The target is the subtilin biosynthesis sensor protein SpaK from Roseburia, possibly a single domain of it: MKYYTENELQNFRFEGAYIAETCAVNGIFEMILDNVTILPQNSCNRDIREMRANELKLKIREPEITAFVEEGYKVYDADGNLKEKKEDILIAAEDQAAKLKELEGCEIYSIEQEKGVYTVSIDTEDHTFMIKVSGSADAEEWDRFLSKD

The starting design is a 74-residue minibinder: GRSIEELFALIEEALDAGDFGRVRDLSRELEAVQRRTREFRILFRDEAILRRAKAHLGDDLPAISARHLEQADQ

The site centres on a target strand, Tyr73 to Tyr76, and the loop after it, Asp77 to Leu82. The binder pairs a short strand with it, Phe40 and Ile42 making backbone hydrogen bonds to target Tyr76 and Lys74. From the binder's third helix, Arg45 and Glu47 form salt bridges with target Asp123 and Lys74, while the fourth helix lies against the target loop. All structures and outcomes here are computed, not measured by experiment.

## Candidate 1

If Phe40→Val + Arg41→Asn is engineered into the binder, the target is predicted to find it a looser partner. In the starting design, Phe40 packs against target Tyr76 and Asp77, while Arg41 rests on target Tyr73 and hydrogen-bonds to the backbone of target Asp126. The variant cannot be placed reliably. Shorter side chains probably forfeit these contacts, though neither can be blamed alone.

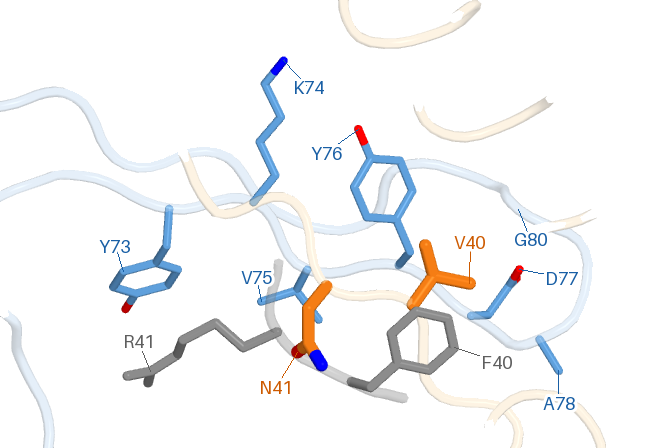
Phe40→Val + Arg41→Asn on the earlier pose, with old side chains gray, new ones orange, and target residues, including Tyr73 and Tyr76, blue. Only one of the repeated predictions is pictured each time, with dashes for its possible hydrogen bonds; only those that persist from model to model count as bonds in the text.

## Candidate 2

For Glu39→Arg, the computed verdict is a loss. Glu39, in the loop before the binder's strand, leans on target Val75, and the arginine variant has no dependable pose. Reversing the charge near target Lys83 may introduce repulsion.

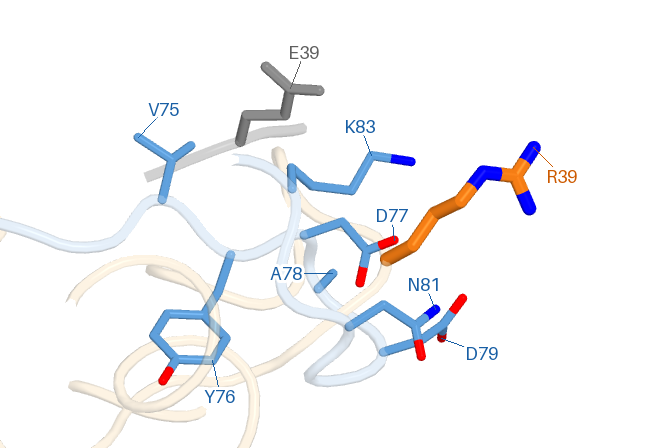
Glu39→Arg on the earlier pose, near target Val75 and Lys83.

## Candidate 3

Bearing Leu43→His + Gln71→Trp, the binder is expected to bind less strongly. Its loop residue Leu43 only grazes target Gly72, Tyr73 and Thr128, and Gln71 in its fourth helix skims target Tyr76, Gly80 and Leu82. The new pose is uncertain, and such light contacts do not explain the loss.

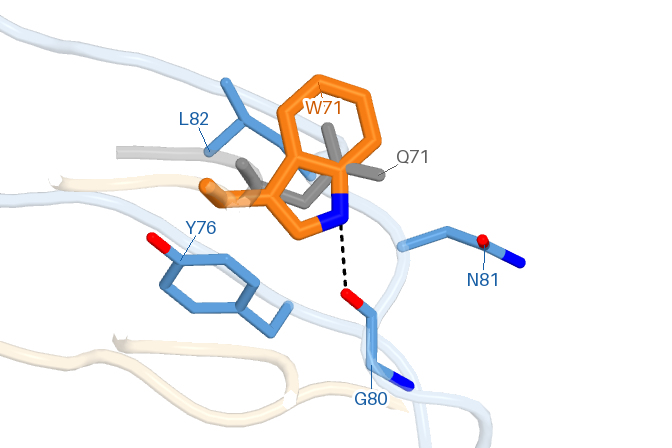
Gln71→Trp beside target Tyr76, Gly80 and Leu82.

## Candidate 4

Arg35→Leu + Glu47→Lys seems to diminish predicted affinity. Arg35, in the binder's second helix, hardly reaches target Ala78, whereas Glu47 pairs with target Lys74. Setting lysine against lysine is the likelier cause, but the replacements come together and yield no trustworthy pose. The starting design remains the running best.

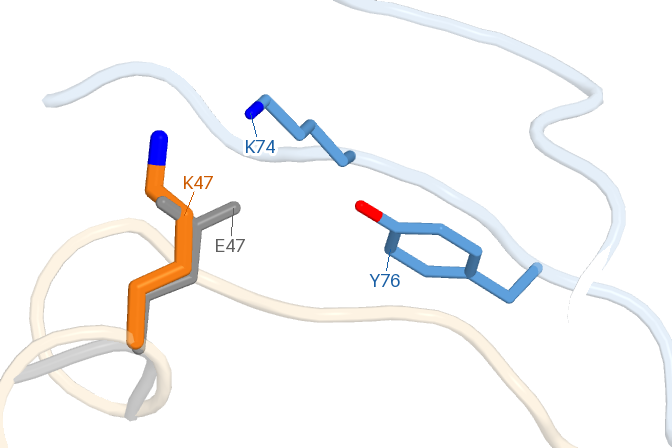
Glu47→Lys on the earlier pose, with target Lys74 and Tyr76.

## Candidate 5

With Arg38→Pro + Phe40→Tyr built in, the binder is modelled as a far tighter partner. Tyr40 keeps the strand pairing and packing with target Tyr76 and adds a hydrogen bond to the backbone of target Asp77, as its new hydroxyl allows. Pro38, like the arginine, only brushes target Tyr76 to Ala78, though it may stiffen the binder's loop. Elsewhere, binder Glu39 gains a salt bridge to target Lys83, and binder Ile64 meets target Asp79. Both replacements are carried forward.

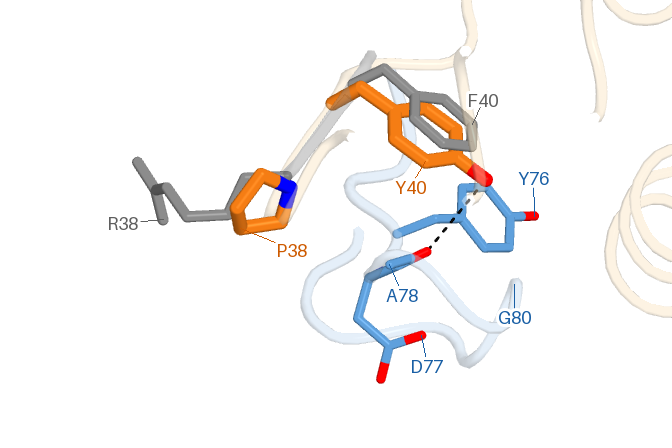
Arg38→Pro + Phe40→Tyr with target Tyr76, Asp77 and Ala78.

## Candidate 6

The verdict on Arg41→Tyr is a predicted loss. The new ring on the binder's strand packs against target Tyr73 and Val75 but gives up arginine's hydrogen bond to the target Asp126 backbone. Binder Phe44 also shifts from target Glu71 to Asp88. Extra packing apparently cannot replace a long, positive donor reaching toward an acidic loop.

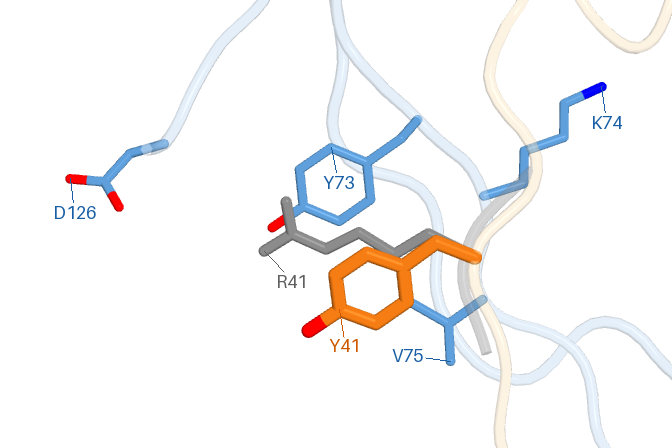
Arg41→Tyr among target Tyr73, Val75 and Asp126.

## Candidate 7

Carrying Arg35→Glu + Arg67→Ala, the binder is predicted to bind more strongly. Position 35 stays peripheral. In the fourth helix, Ala67 gives up arginine's hydrogen bonds to target Asn81 and the Asp79 backbone, and most of its contact with target Gly80. In exchange, binder Phe44, Ile64 and Gln71 gain packing on target Gly72, Gly80 and Leu82, respectively. Removing a long side chain may let the binder settle closer. This becomes the running best.

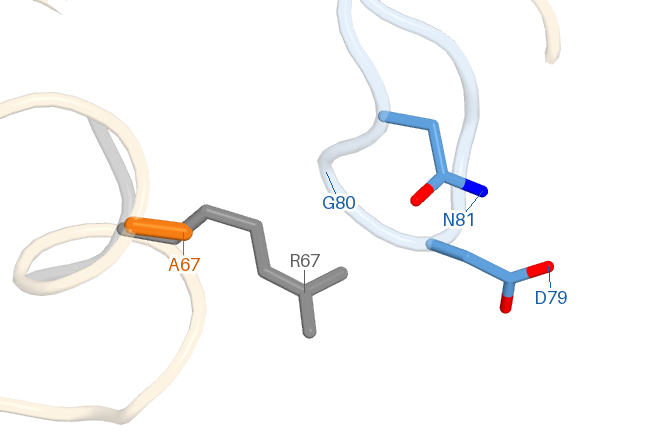
Arg67→Ala opposite target Asp79, Gly80 and Asn81.

## Candidate 8

Glu35→Arg seems to leave computed affinity intact. Either residue just reaches target Ala78, and arginine also grazes target Asp79. This reversion isolates Arg67→Ala as the source of the preceding gain. Glu35 stays.

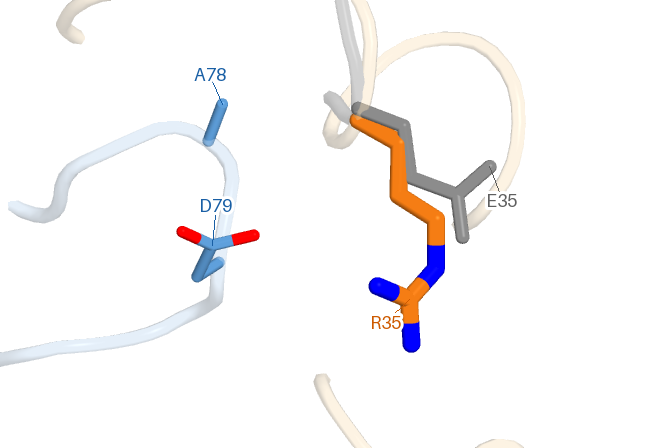
Glu35→Arg near target Ala78 and Asp79.

## Candidate 9

If Phe44→Pro is introduced, the target is expected to find the binder a tighter partner. Packing at this position moves from target Gly72 to Glu71. Proline often suits the beginning of a helix, so it may steady the binder's third helix where it follows the strand. Pro44 joins the running best.

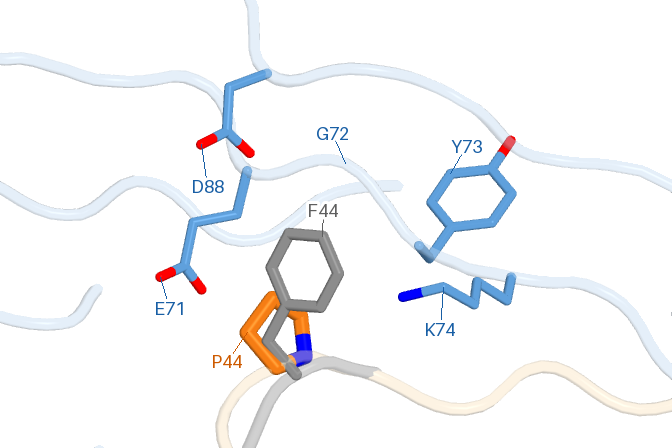
Phe44→Pro beside target Glu71, Gly72 and Asp88.

## Candidate 10

For Arg45→Leu, the modelled verdict is a large loss. Arg45 lies against target Tyr109 and forms a salt bridge with target Asp123. Leucine instead contacts target Lys2, with the binder in a different pose, which suggests that the charge pair helps fix its orientation.

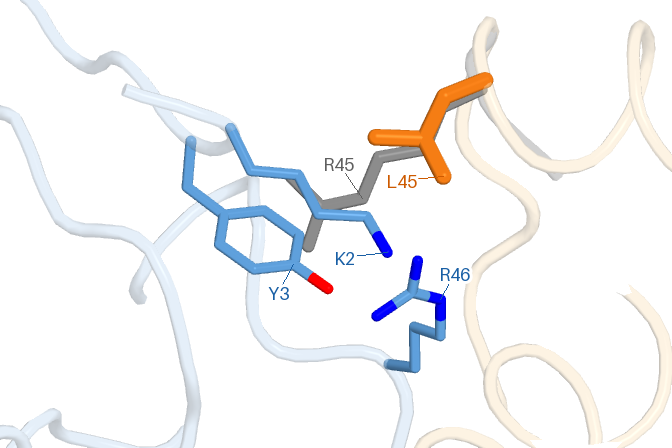
Arg45→Leu with the old binder laid onto the new pose, near target Lys2, Tyr3 and Arg46.

## Candidate 11

Bearing Glu35→Arg, now alongside Pro44, the binder is predicted to bind with about the same strength. Arginine again adds only a glancing contact with target Asp79 to the one with Ala78, and Glu35 is retained.

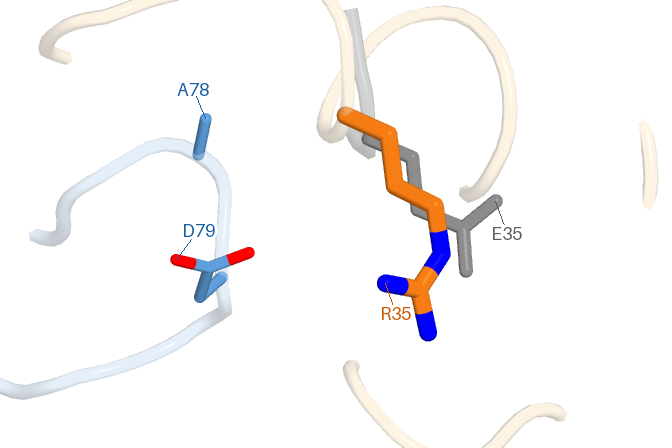
Glu35→Arg with target Ala78 and Asp79.

## Candidate 12

Pro38→Val appears to leave predicted affinity much as it is. Both residues sit lightly against target Tyr76 to Ala78. The salt bridge from binder Glu39 to target Lys83 disappears, so it probably contributes little. Pro38 stays.

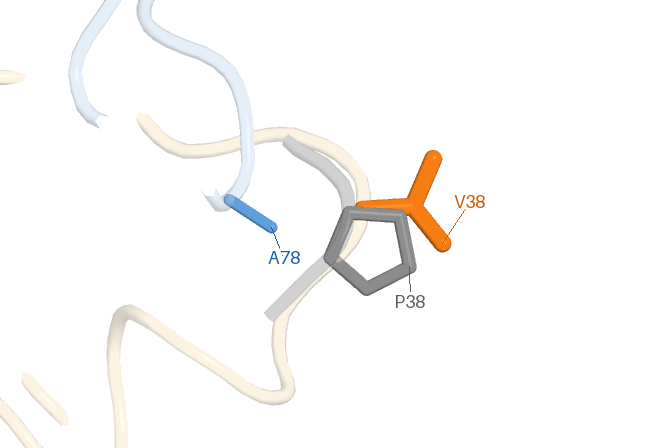
Pro38→Val beside target Ala78.

## Candidate 13

With Tyr40→Trp + Ile42→Gly engineered in, the binder is computed to be a far looser partner. Trp40 reproduces the tyrosine's contacts. Gly42 keeps the backbone bond to target Lys74 but loses the packing on target Tyr76, and binder Ile64 and Gln71 lose theirs on target Gly80 and Lys74. An emptied, more flexible position 42 is the plausible cause, although tryptophan's bulk may contribute.

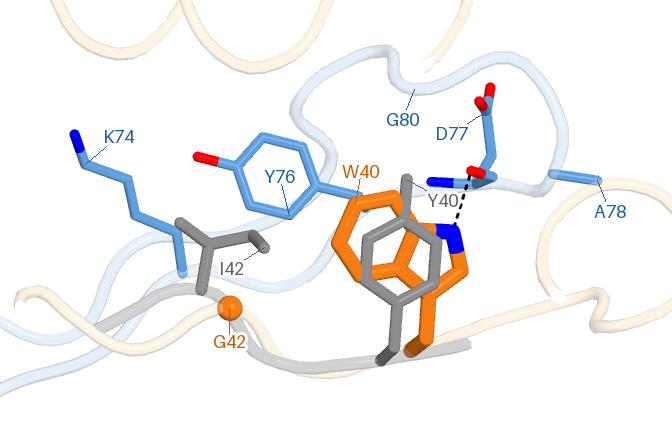
Tyr40→Trp + Ile42→Gly along target Lys74, Tyr76 and Asp77.

## Candidate 14

The verdict on Ile42→Tyr + Gln71→Arg is a large predicted loss. Tyr42 keeps isoleucine's contacts and adds packing on target Lys74. Arg71 trades packing on target Lys74 and Leu82 for a hydrogen bond to the target Gly80 backbone. Meanwhile, binder Tyr40 and Arg41 lose hydrogen bonds to target Asp77 and Tyr73, and binder Ile64 leaves target Asp79. One or both larger side chains may crowd their neighbours out of place.

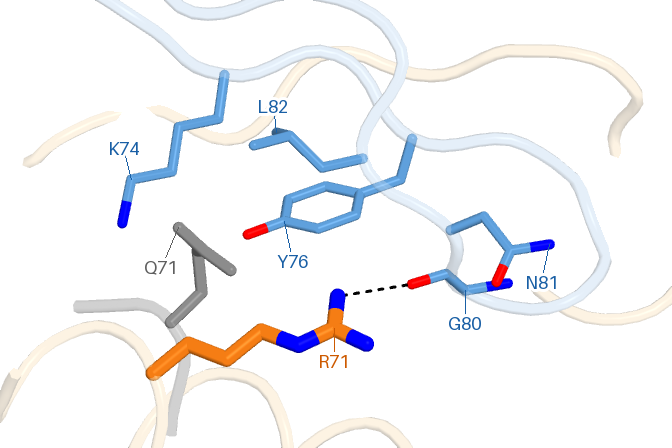
Gln71→Arg among target Lys74, Gly80 and Leu82.

## Candidate 15

Carrying Glu35→Leu + Pro38→Arg, the binder is expected to bind about as strongly as the running best, which stands. Both positions remain marginal near target Ala78, and binder Glu39 again loses its bridge to target Lys83. Since Arg38 returns at no clear cost, Tyr40 probably supplies most of the gain in candidate 5.

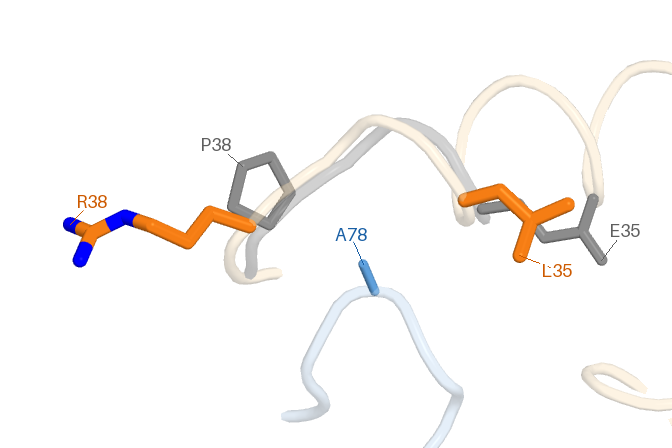
Glu35→Leu + Pro38→Arg near target Ala78.

## Candidate 16

Glu47→Lys seems to diminish modelled affinity sharply. It replaces the salt-bridge partner of target Lys74 with a like charge, and no reliable pose emerges. This replacement is enough to cause a loss alone, which supports repulsion as the explanation for candidate 4.

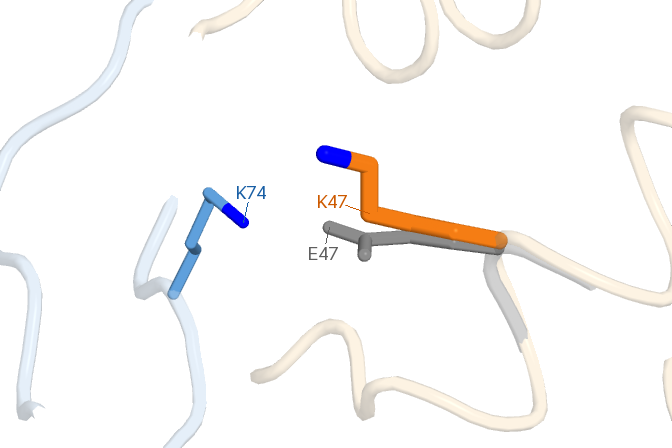
Glu47→Lys on the earlier pose, beside target Lys74.

## Candidate 17

If Gln71→Ile is built in, the target is predicted to find the binder an essentially unchanged partner. Isoleucine preserves the packing on target Lys74 and Leu82 and adds target Tyr76. The glutamine's amide thus looks dispensable, but the added hydrophobic contact brings no clear benefit, and Gln71 stays.

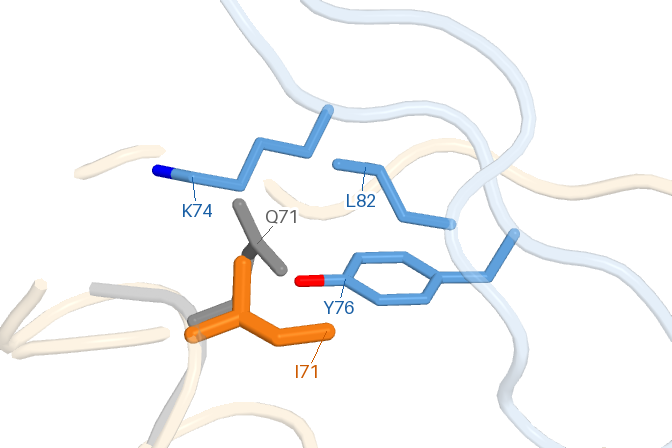
Gln71→Ile against target Lys74, Tyr76 and Leu82.

## Candidate 18

For Thr37→Phe, the computed verdict is a large loss. Thr37, in the loop before the binder's strand, makes only faint contact with target Asp77 and Ala78, and the variant's placement is uncertain. The contacts do not explain the result, though a bulky ring might distort the loop.

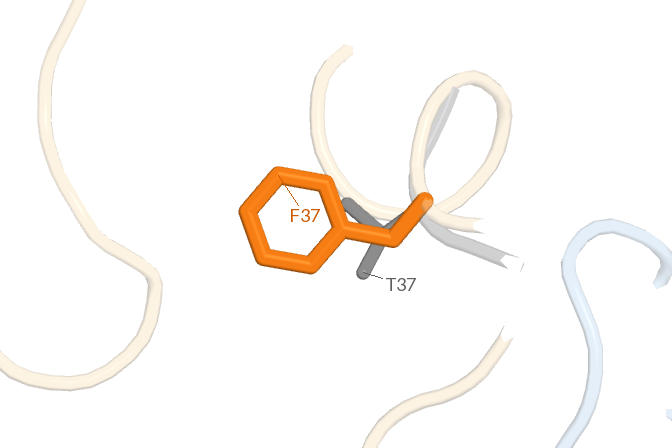
Thr37→Phe on the earlier pose, with no target residue close enough to draw.

## The overall best and what the target favors

Candidate 9 is the overall best: GRSIEELFALIEEALDAGDFGRVRDLSRELEAVQERTPEYRILPRDEAILRRAKAHLGDDLPAISAAHLEQADQ

It carries Arg35→Glu + Arg38→Pro + Phe40→Tyr + Phe44→Pro + Arg67→Ala, has a confidently modelled interface, and is predicted to bind far better than the starting design.

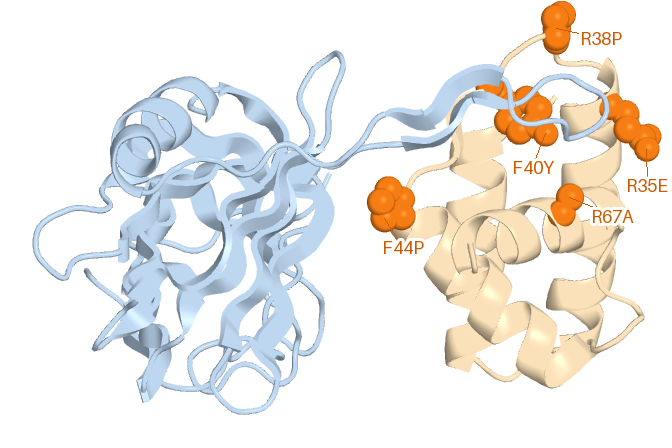
The final complex, with the target pale blue, the binder pale orange, and side chains that differ from the start as orange spheres.

The predictions favor a binder strand paired with target Lys74 and Tyr76. It does best with tyrosine at 40 to reach the target Asp77 backbone, arginine at 41 to span target Tyr73 and Asp126, and a medium-sized hydrophobic residue such as isoleucine at 42 against target Tyr76. Beyond the strand, they favor a positive residue at 45 for target Asp123, a negative one at 47 for target Lys74, proline at 44 and a small side chain at 67.

Binder positions 35 and 38 tolerate varied side chains, and 71 accepts glutamine or isoleucine. The predictions argue against positive charge at 39 or 47, losing the arginine at 41 or 45, and a bulky ring at 37. Glycine or tyrosine at 42 and very large residues at 71 also look unfavorable, though that evidence comes only from paired replacements.